Side-chain swaps in a minibinder against 8-oxo-dGTP diphosphatase

Target, 8-oxo-dGTP diphosphatase from Desulfuromonadales: MACSNKPKREHLMQPLIVTAALLRKRNQVLITQRPADKPHGGMWELPGGKLDGNESPQQALQRELREELGIEVAVEAVFDVVYHRYDWGAVLILVYECRWLGGKLQHLEVDDHRWIYPQDHSRYDILPADRPLFEQLSISPECSGSITGG

Starting binder, 91 residues: MLSLKEIIEGLAELLTKFGEEDPEFSKKMKKLIALLIKAYESAKDSDDKIKVIKKRLEEAGFGKVKKEVVKILRKNPKMRKYAELIKKINQ

Here is the predicted structure of the unmutated complex.
Amino acid sequence: MACSNKPKREHLMQPLIVTAALLRKRNQVLITQRPADKPHGGMWELPGGKLDGNESPQQALQRELREELGIEVAVEAVFDVVYHRYDWGAVLILVYECRWLGGKLQHLEVDDHRWIYPQDHSRYDILPADRPLFEQLSISPECSGSITGG
Amino acid sequence: MLSLKEIIEGLAELLTKFGEEDPEFSKKMKKLIALLIKAYESAKDSDDKIKVIKKRLEEAGFGKVKKEVVKILRKNPKMRKYAELIKKINQ
Repeated sequence: MACSNKPKREHLMQPLIVTAALLRKRNQVLITQRPADKPHGGMWELPGGKLDGNESPQQALQRELREELGIEVAVEAVFDVVYHRYDWGAVLILVYECRWLGGKLQHLEVDDHRWIYPQDHSRYDILPADRPLFEQLSISPECSGSITGG
Repeated sequence: MLSLKEIIEGLAELLTKFGEEDPEFSKKMKKLIALLIKAYESAKDSDDKIKVIKKRLEEAGFGKVKKEVVKILRKNPKMRKYAELIKKINQ
């Protein structure tokens, strides 16, 4: 049922706003594989999803990690804001540092997961929108040259 | 006062329009968005959310980043009309 008949701002594109979790285990970061039957299926990304209703980004991220992985996280500081344009539209990703609180990781709405060192990101078919983040993490003091560890 | 979602959506539209061609603008806008998110979240459980948000933004240097963004917008005739919209954030 189509309910929207409002005038639109035809000359402005509104990007999709999504949240993403930077969940660390030592120097590794969690990535998840998109279900094969979804857009970009089989590609890898930081877990997360779109804001729903009037949720804060933090609330949305906690909900998405429960739904996708069955885990509880504390959502901490904003790590980065990532902008990317796909052929179908633009995405703005709000990336949060997260801390694991509980639950057993399950593949509820994802096909698989990996804990990876950021410098190994090229071994995975990571979504274009997420790639700049991993390039950035690869050169950070924690990950650059692997001498400081995490 | 606009909701955080409405503010972010407006800033994201400007990134869509100008961000690829002006990397400095893109960098400063991402910083501005990050500061807003942090301030709004820090005020989530407060009795006077607006007052806390303004205080947190002031402490985080939001005004300086906002001035830098406004300055970039004013330099380019195509972007100049958006400078006042950005300036009004947190007023």

The site was a largely hydrophobic stretch of target strands, including I17, V81, Y83, R85, L92, L94 and Y96, bordered by loops and helical P57 and Q58. The binder's first helix lay against target M13 to P15, Y83 and R85, and its second against V78, V81 and Q58. All structures and changes in binding described here were computed, not measured.

As a result of K5R+I33W+E41Q, predicted affinity fell. Binder K5 had grazed target G53, I33 had rested on V81, and E41 had hydrogen-bonded to Q58. The variant could not be placed reliably, so crowding by tryptophan was only one possible cause.

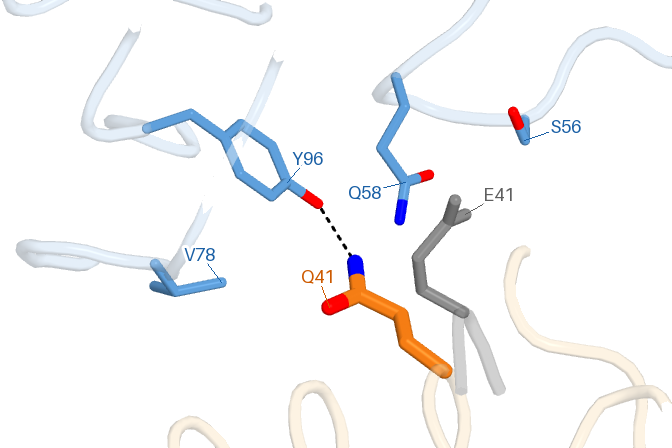
E41Q near target Q58 and Y96, with the old side chain gray, the new one orange and target residues blue. Each close-up shows one of several predicted models, with close polar atoms joined by dashes; the discussion ignores those that don't recur across predictions.

Here is what T16L+K30M did: it lowered predicted affinity. Binder T16, in the first helix, had touched target M13, and K30, in the second, had touched V81. Both swaps removed polar groups, but with no dependable pose neither could be singled out.

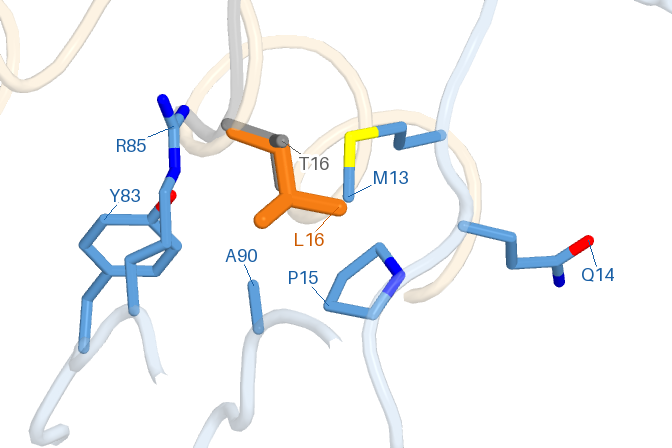
T16L laid onto the earlier design's pose, near target M13, P15 and R85.

Were the binder to take on L15R+I33P, the expected result would be weaker binding. Its position on the target became uncertain. A charge replaced the leucine against target Y83, and the proline opposite V81 may have disrupted the second helix.

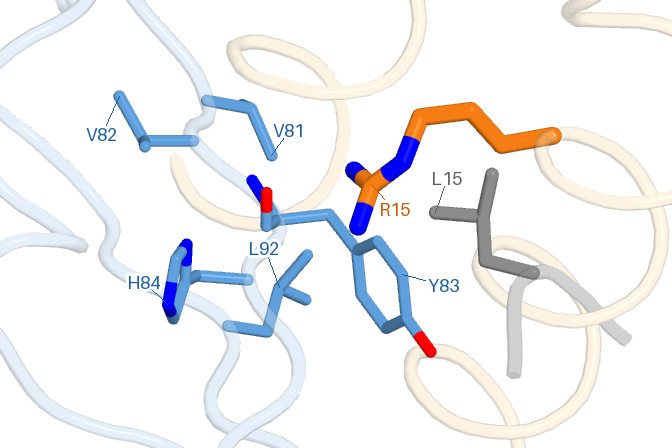
L15R laid onto the earlier design's pose, near target V81, Y83 and L92.

With L15H+I33M+K44L, computed affinity dropped. Binder K44 had only brushed target S56 and Q59, while L15 and I33 had covered Y83 and V81. Disturbing that hydrophobic pair seemed the likelier cause, though no trustworthy pose emerged.

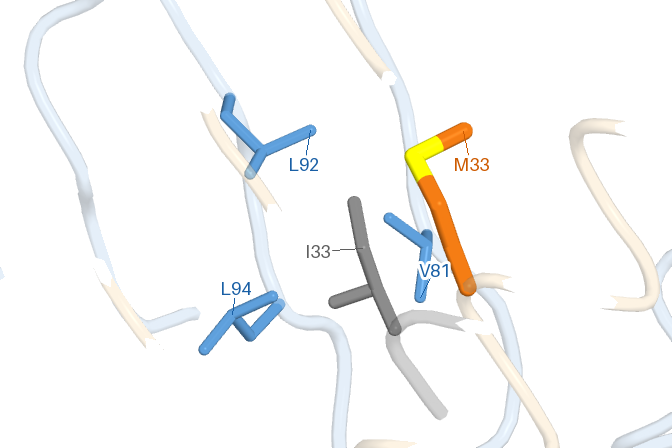
I33M beside target V81, L92 and L94.

T16M raised predicted affinity and gave the best design so far. Where threonine had touched target M13, methionine reached P15, Y83 and A90, keeping the backbone hydrogen bond to R85. Its long, flexible side chain probably filled nonpolar space that threonine could not reach. Binder A12 also gained contact with target L92, and binder K38 with V78.

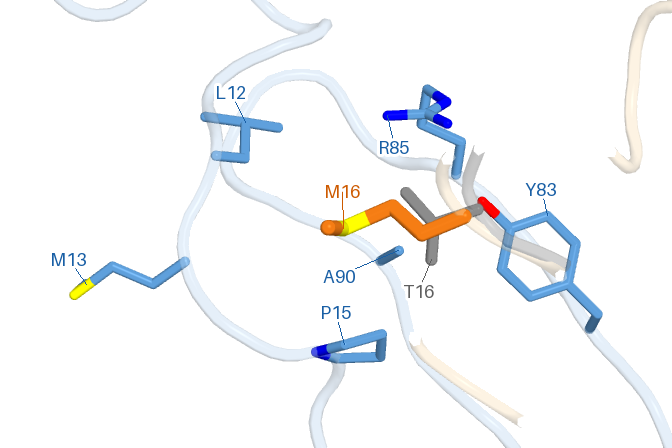
T16M among target M13, P15, Y83 and A90.

Adding E13N+M16Y+K44E improved modelled binding again, and all three were kept. Binder Y16 lay against target M13, P15, R85 and A90, with the backbone bond intact. Binder N13 only skimmed Q14 and P15, as glutamate had, and E44 just reached Q58. A broad ring suits proline and arginine neighbors, making tyrosine the likeliest contributor, although it was not tested alone.

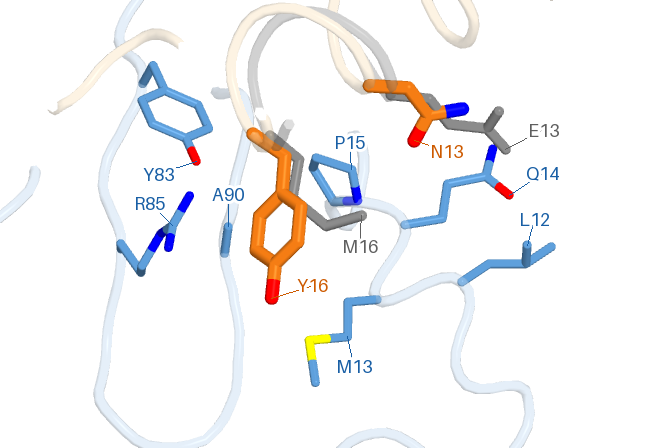
M16Y and E13N near target M13, Q14, P15 and R85.

As a result of E41M, predicted affinity fell sharply. In the binder's second helix, glutamate had touched target Q58 and Y96 and hydrogen-bonded to Y96. Methionine still touched both and added V75 and E76, but lost the bond. Extra packing apparently could not replace that polar link.

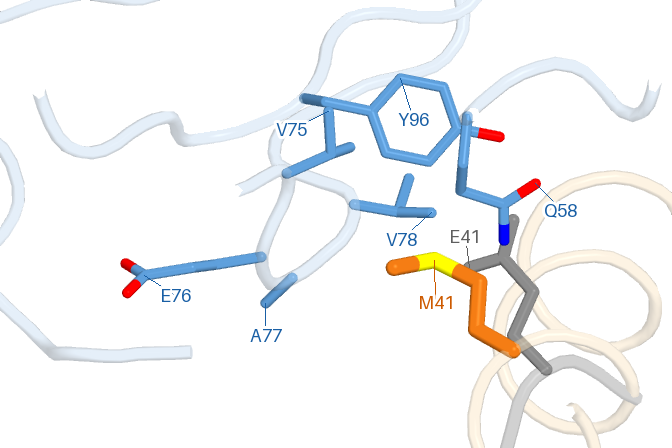
E41M among target Q58, V75, E76 and Y96.

What A12I+L15V+Y16L did was cut computed affinity severely, leaving no reliable pose. Binder A12 had fitted against target P15 and L92, where isoleucine may have been too bulky. The smaller residues at 15 and 16 may also have uncovered target Y83 and R85.

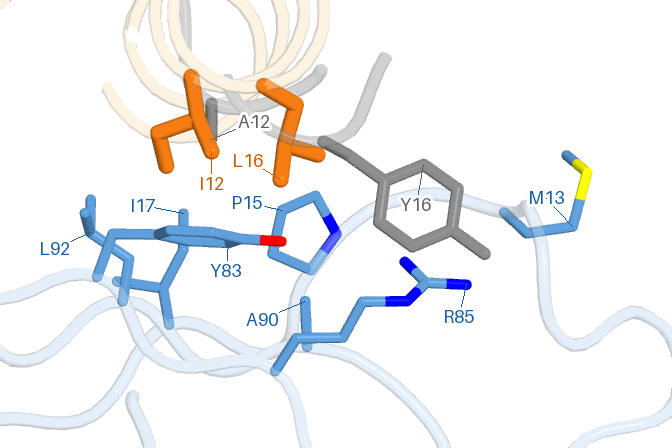
Y16L and A12I near target P15, R85, A90 and L92.

Were the binder to take on K5Q alone, the predicted result would be a loss of binding. Lysine, early in the first helix, had hydrogen-bonded to the backbone of target G53, which glutamine hardly touched. In this design the shorter side chain seemed to find no replacement partner.

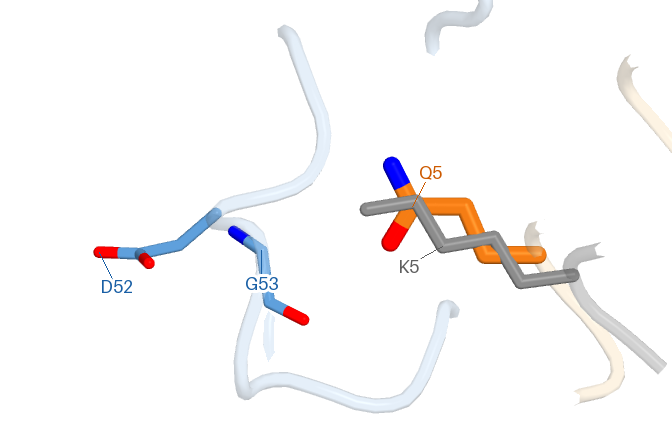
K5Q beside target D52 and G53.

With K5Q+E41M, modelled affinity dropped steeply, and the binder could not be positioned with confidence. The side chains that had bonded to target G53 and Y96 were both gone, and the outcome agreed with each swap's separate result.

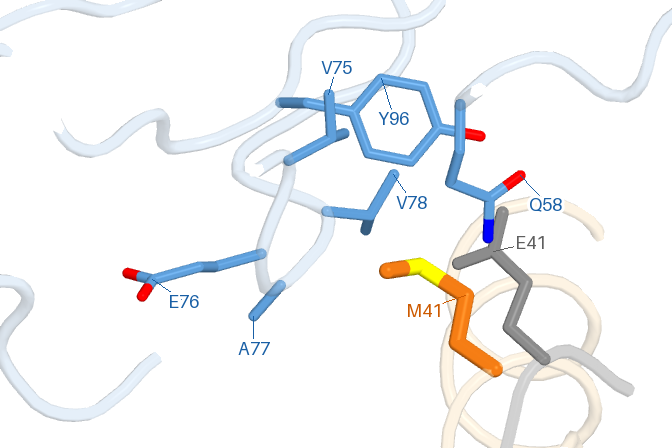
E41M near target Q58, V78 and Y96.

I8L left predicted affinity about the same and was not kept. Either isomer in the first helix packed against target I17. Elsewhere, gains such as binder Y16 touching target Y83 may have offset losses such as binder K38 leaving target V78.

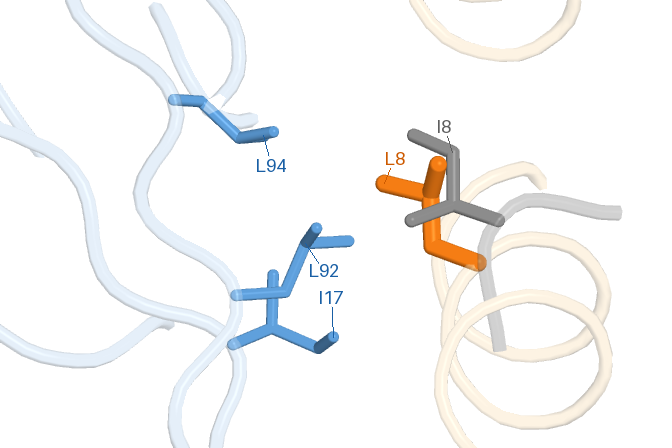
I8L beside target I17, L92 and L94.

Taking on A12N+L15F would be expected to weaken binding greatly. Asparagine brought a larger, polar group to the spot facing target P15 and L92, and phenylalanine added bulk against Y83. Either could have spoiled the fit, and no credible pose distinguished them.

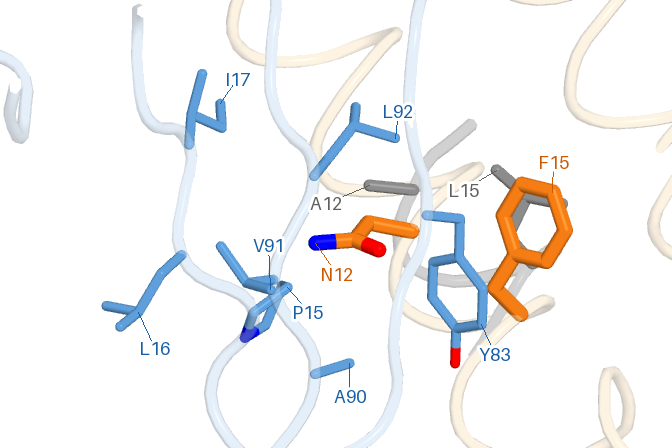
A12N and L15F near target P15, Y83 and L92.

As a result of N13R+Y16T+G19S, much of the predicted affinity was lost, along with any clear pose. Binder N13 and G19 had made little or no steady contact, so suspicion fell on removing the ring that had spanned target M13, P15, R85 and A90.

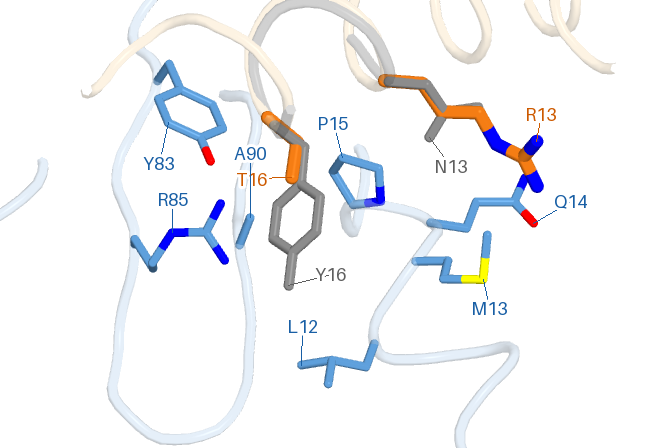
Y16T and N13R near target M13, Q14, P15 and R85.

Here is what K28A+K30Q did: it raised predicted affinity greatly, making this variant the best design so far. Binder Q30 kept lysine's contacts with target V81 and V82, and added packing on Y83 and a hydrogen bond to its backbone. An amide pairs well with exposed strand backbone, which may explain the gain. Binder E41 also regained its bond to target Q58. Position 28 made no steady contact with either side chain, though alanine could have stabilized the helix.

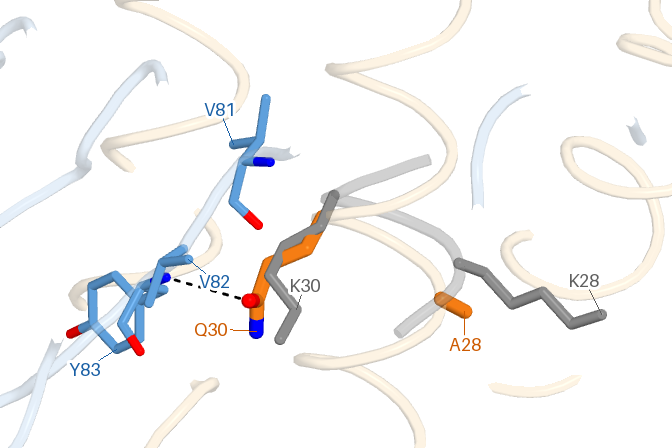
K30Q and K28A, with target V81, V82 and Y83.

With I37V, the expected result was essentially no change in binding, and isoleucine stayed. In the second helix, valine kept the contact with target V78 but fell short of L94, suggesting that this extra reach mattered little.

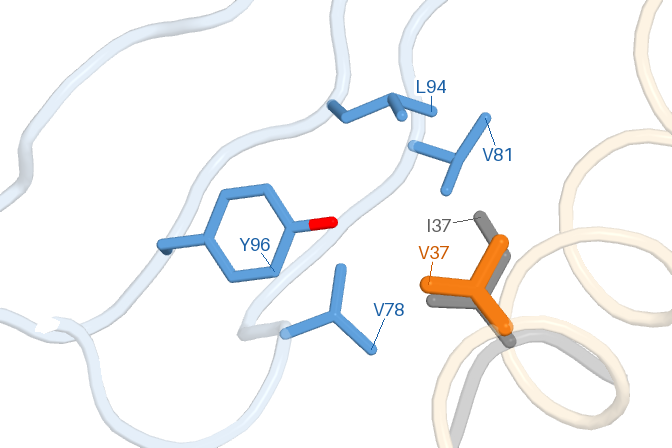
I37V near target V78 and L94.

L15F+E41M caused a large loss of computed affinity, with no settled pose. Binder E41 had been hydrogen-bonding to target Q58 and Y96. Since E41M had been costly alone, the result said little about phenylalanine against target Y83.

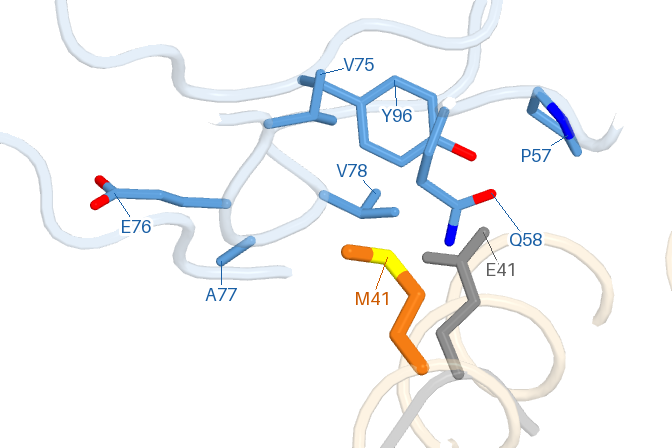
E41M beside target P57, Q58 and Y96.

The effect of K5Q+E9Q+A34K was to raise predicted affinity, and all three were carried forward. Binder Q5 hydrogen-bonded to the backbone of target E55, where lysine had by then only grazed G53 and N54. Binder Q9 packed against Q14 and I17, which glutamate had scarcely touched, and bonded to the backbone of P15. Binder K34 kept alanine's contact with V81 and reached D80, a plausible charge match. K5Q had been unfavorable earlier, so its value may have depended on context, or the other swaps may have outweighed it.

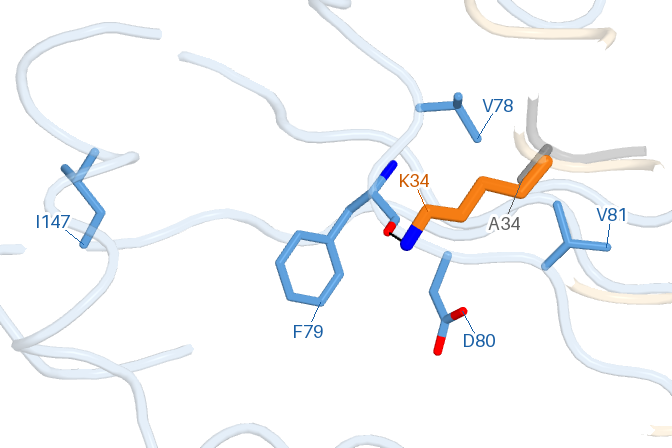
A34K beside target D80 and V81.

Were the binder to take on I33K, the prediction would be a large loss of binding. Isoleucine had sat against target V81 and L92. No reliable pose was found, but placing a charge on that hydrophobic patch was the likely cost.

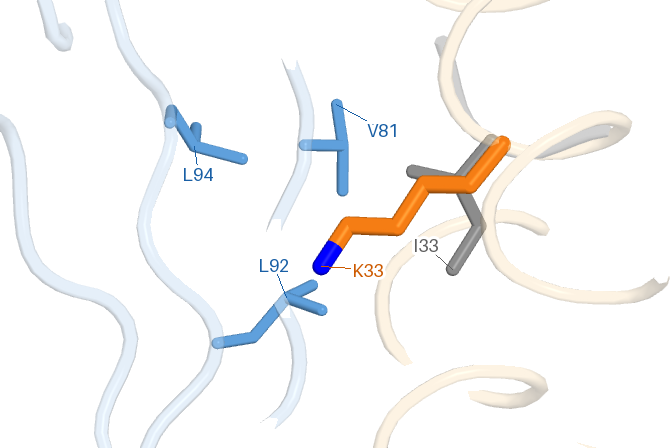
I33K laid onto the earlier design's pose, near target V81, L92 and L94.

The best design overall carried K5Q+E9Q+E13N+T16Y+K28A+K30Q+A34K+K44E. It was predicted to bind far better than the start, with a confidently modelled interface.

Final binder: MLSLQEIIQGLANLLYKFGEEDPEFSKAMQKLIKLLIKAYESAEDSDDKIKVIKKRLEEAGFGKVKKEVVKILRKNPKMRKYAELIKKINQ

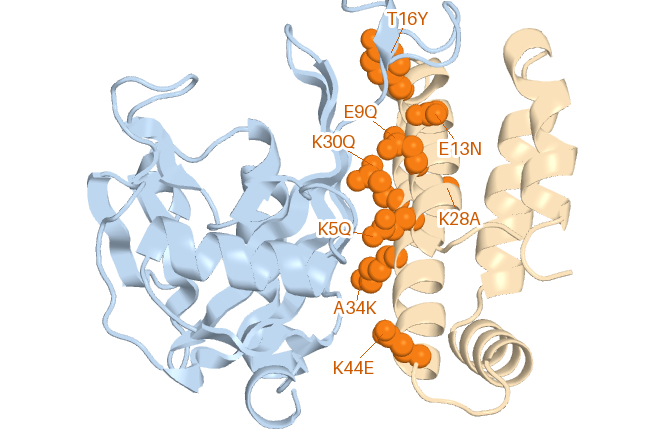
The final complex, with the target pale blue, the binder pale orange and side chains that differ from the start as orange spheres.

The predictions favored a close-fitting hydrophobic center: small binder A12 against target P15 and L92, L15 against Y83, and I33 against V81 and L92. Binder position 16 did well with methionine or tyrosine reaching across target P15 and A90. Binder positions 8 and 37 tolerated similar aliphatic residues.

Around that center, the predictions favored polar partners. Binder E41 bonded to target Q58 and Y96, and glutamines at 30, 9 and 5 bonded to target backbone at Y83, P15 and E55, while binder K34 lay beside target D80. The glutamines and K34 improved predicted binding only as parts of combinations.

The clearest swaps to avoid were I33K and E41M, each predicted to be very costly alone. Variants that enlarged binder A12, replaced L15 or shrank Y16 also fared worse, though always with other swaps present.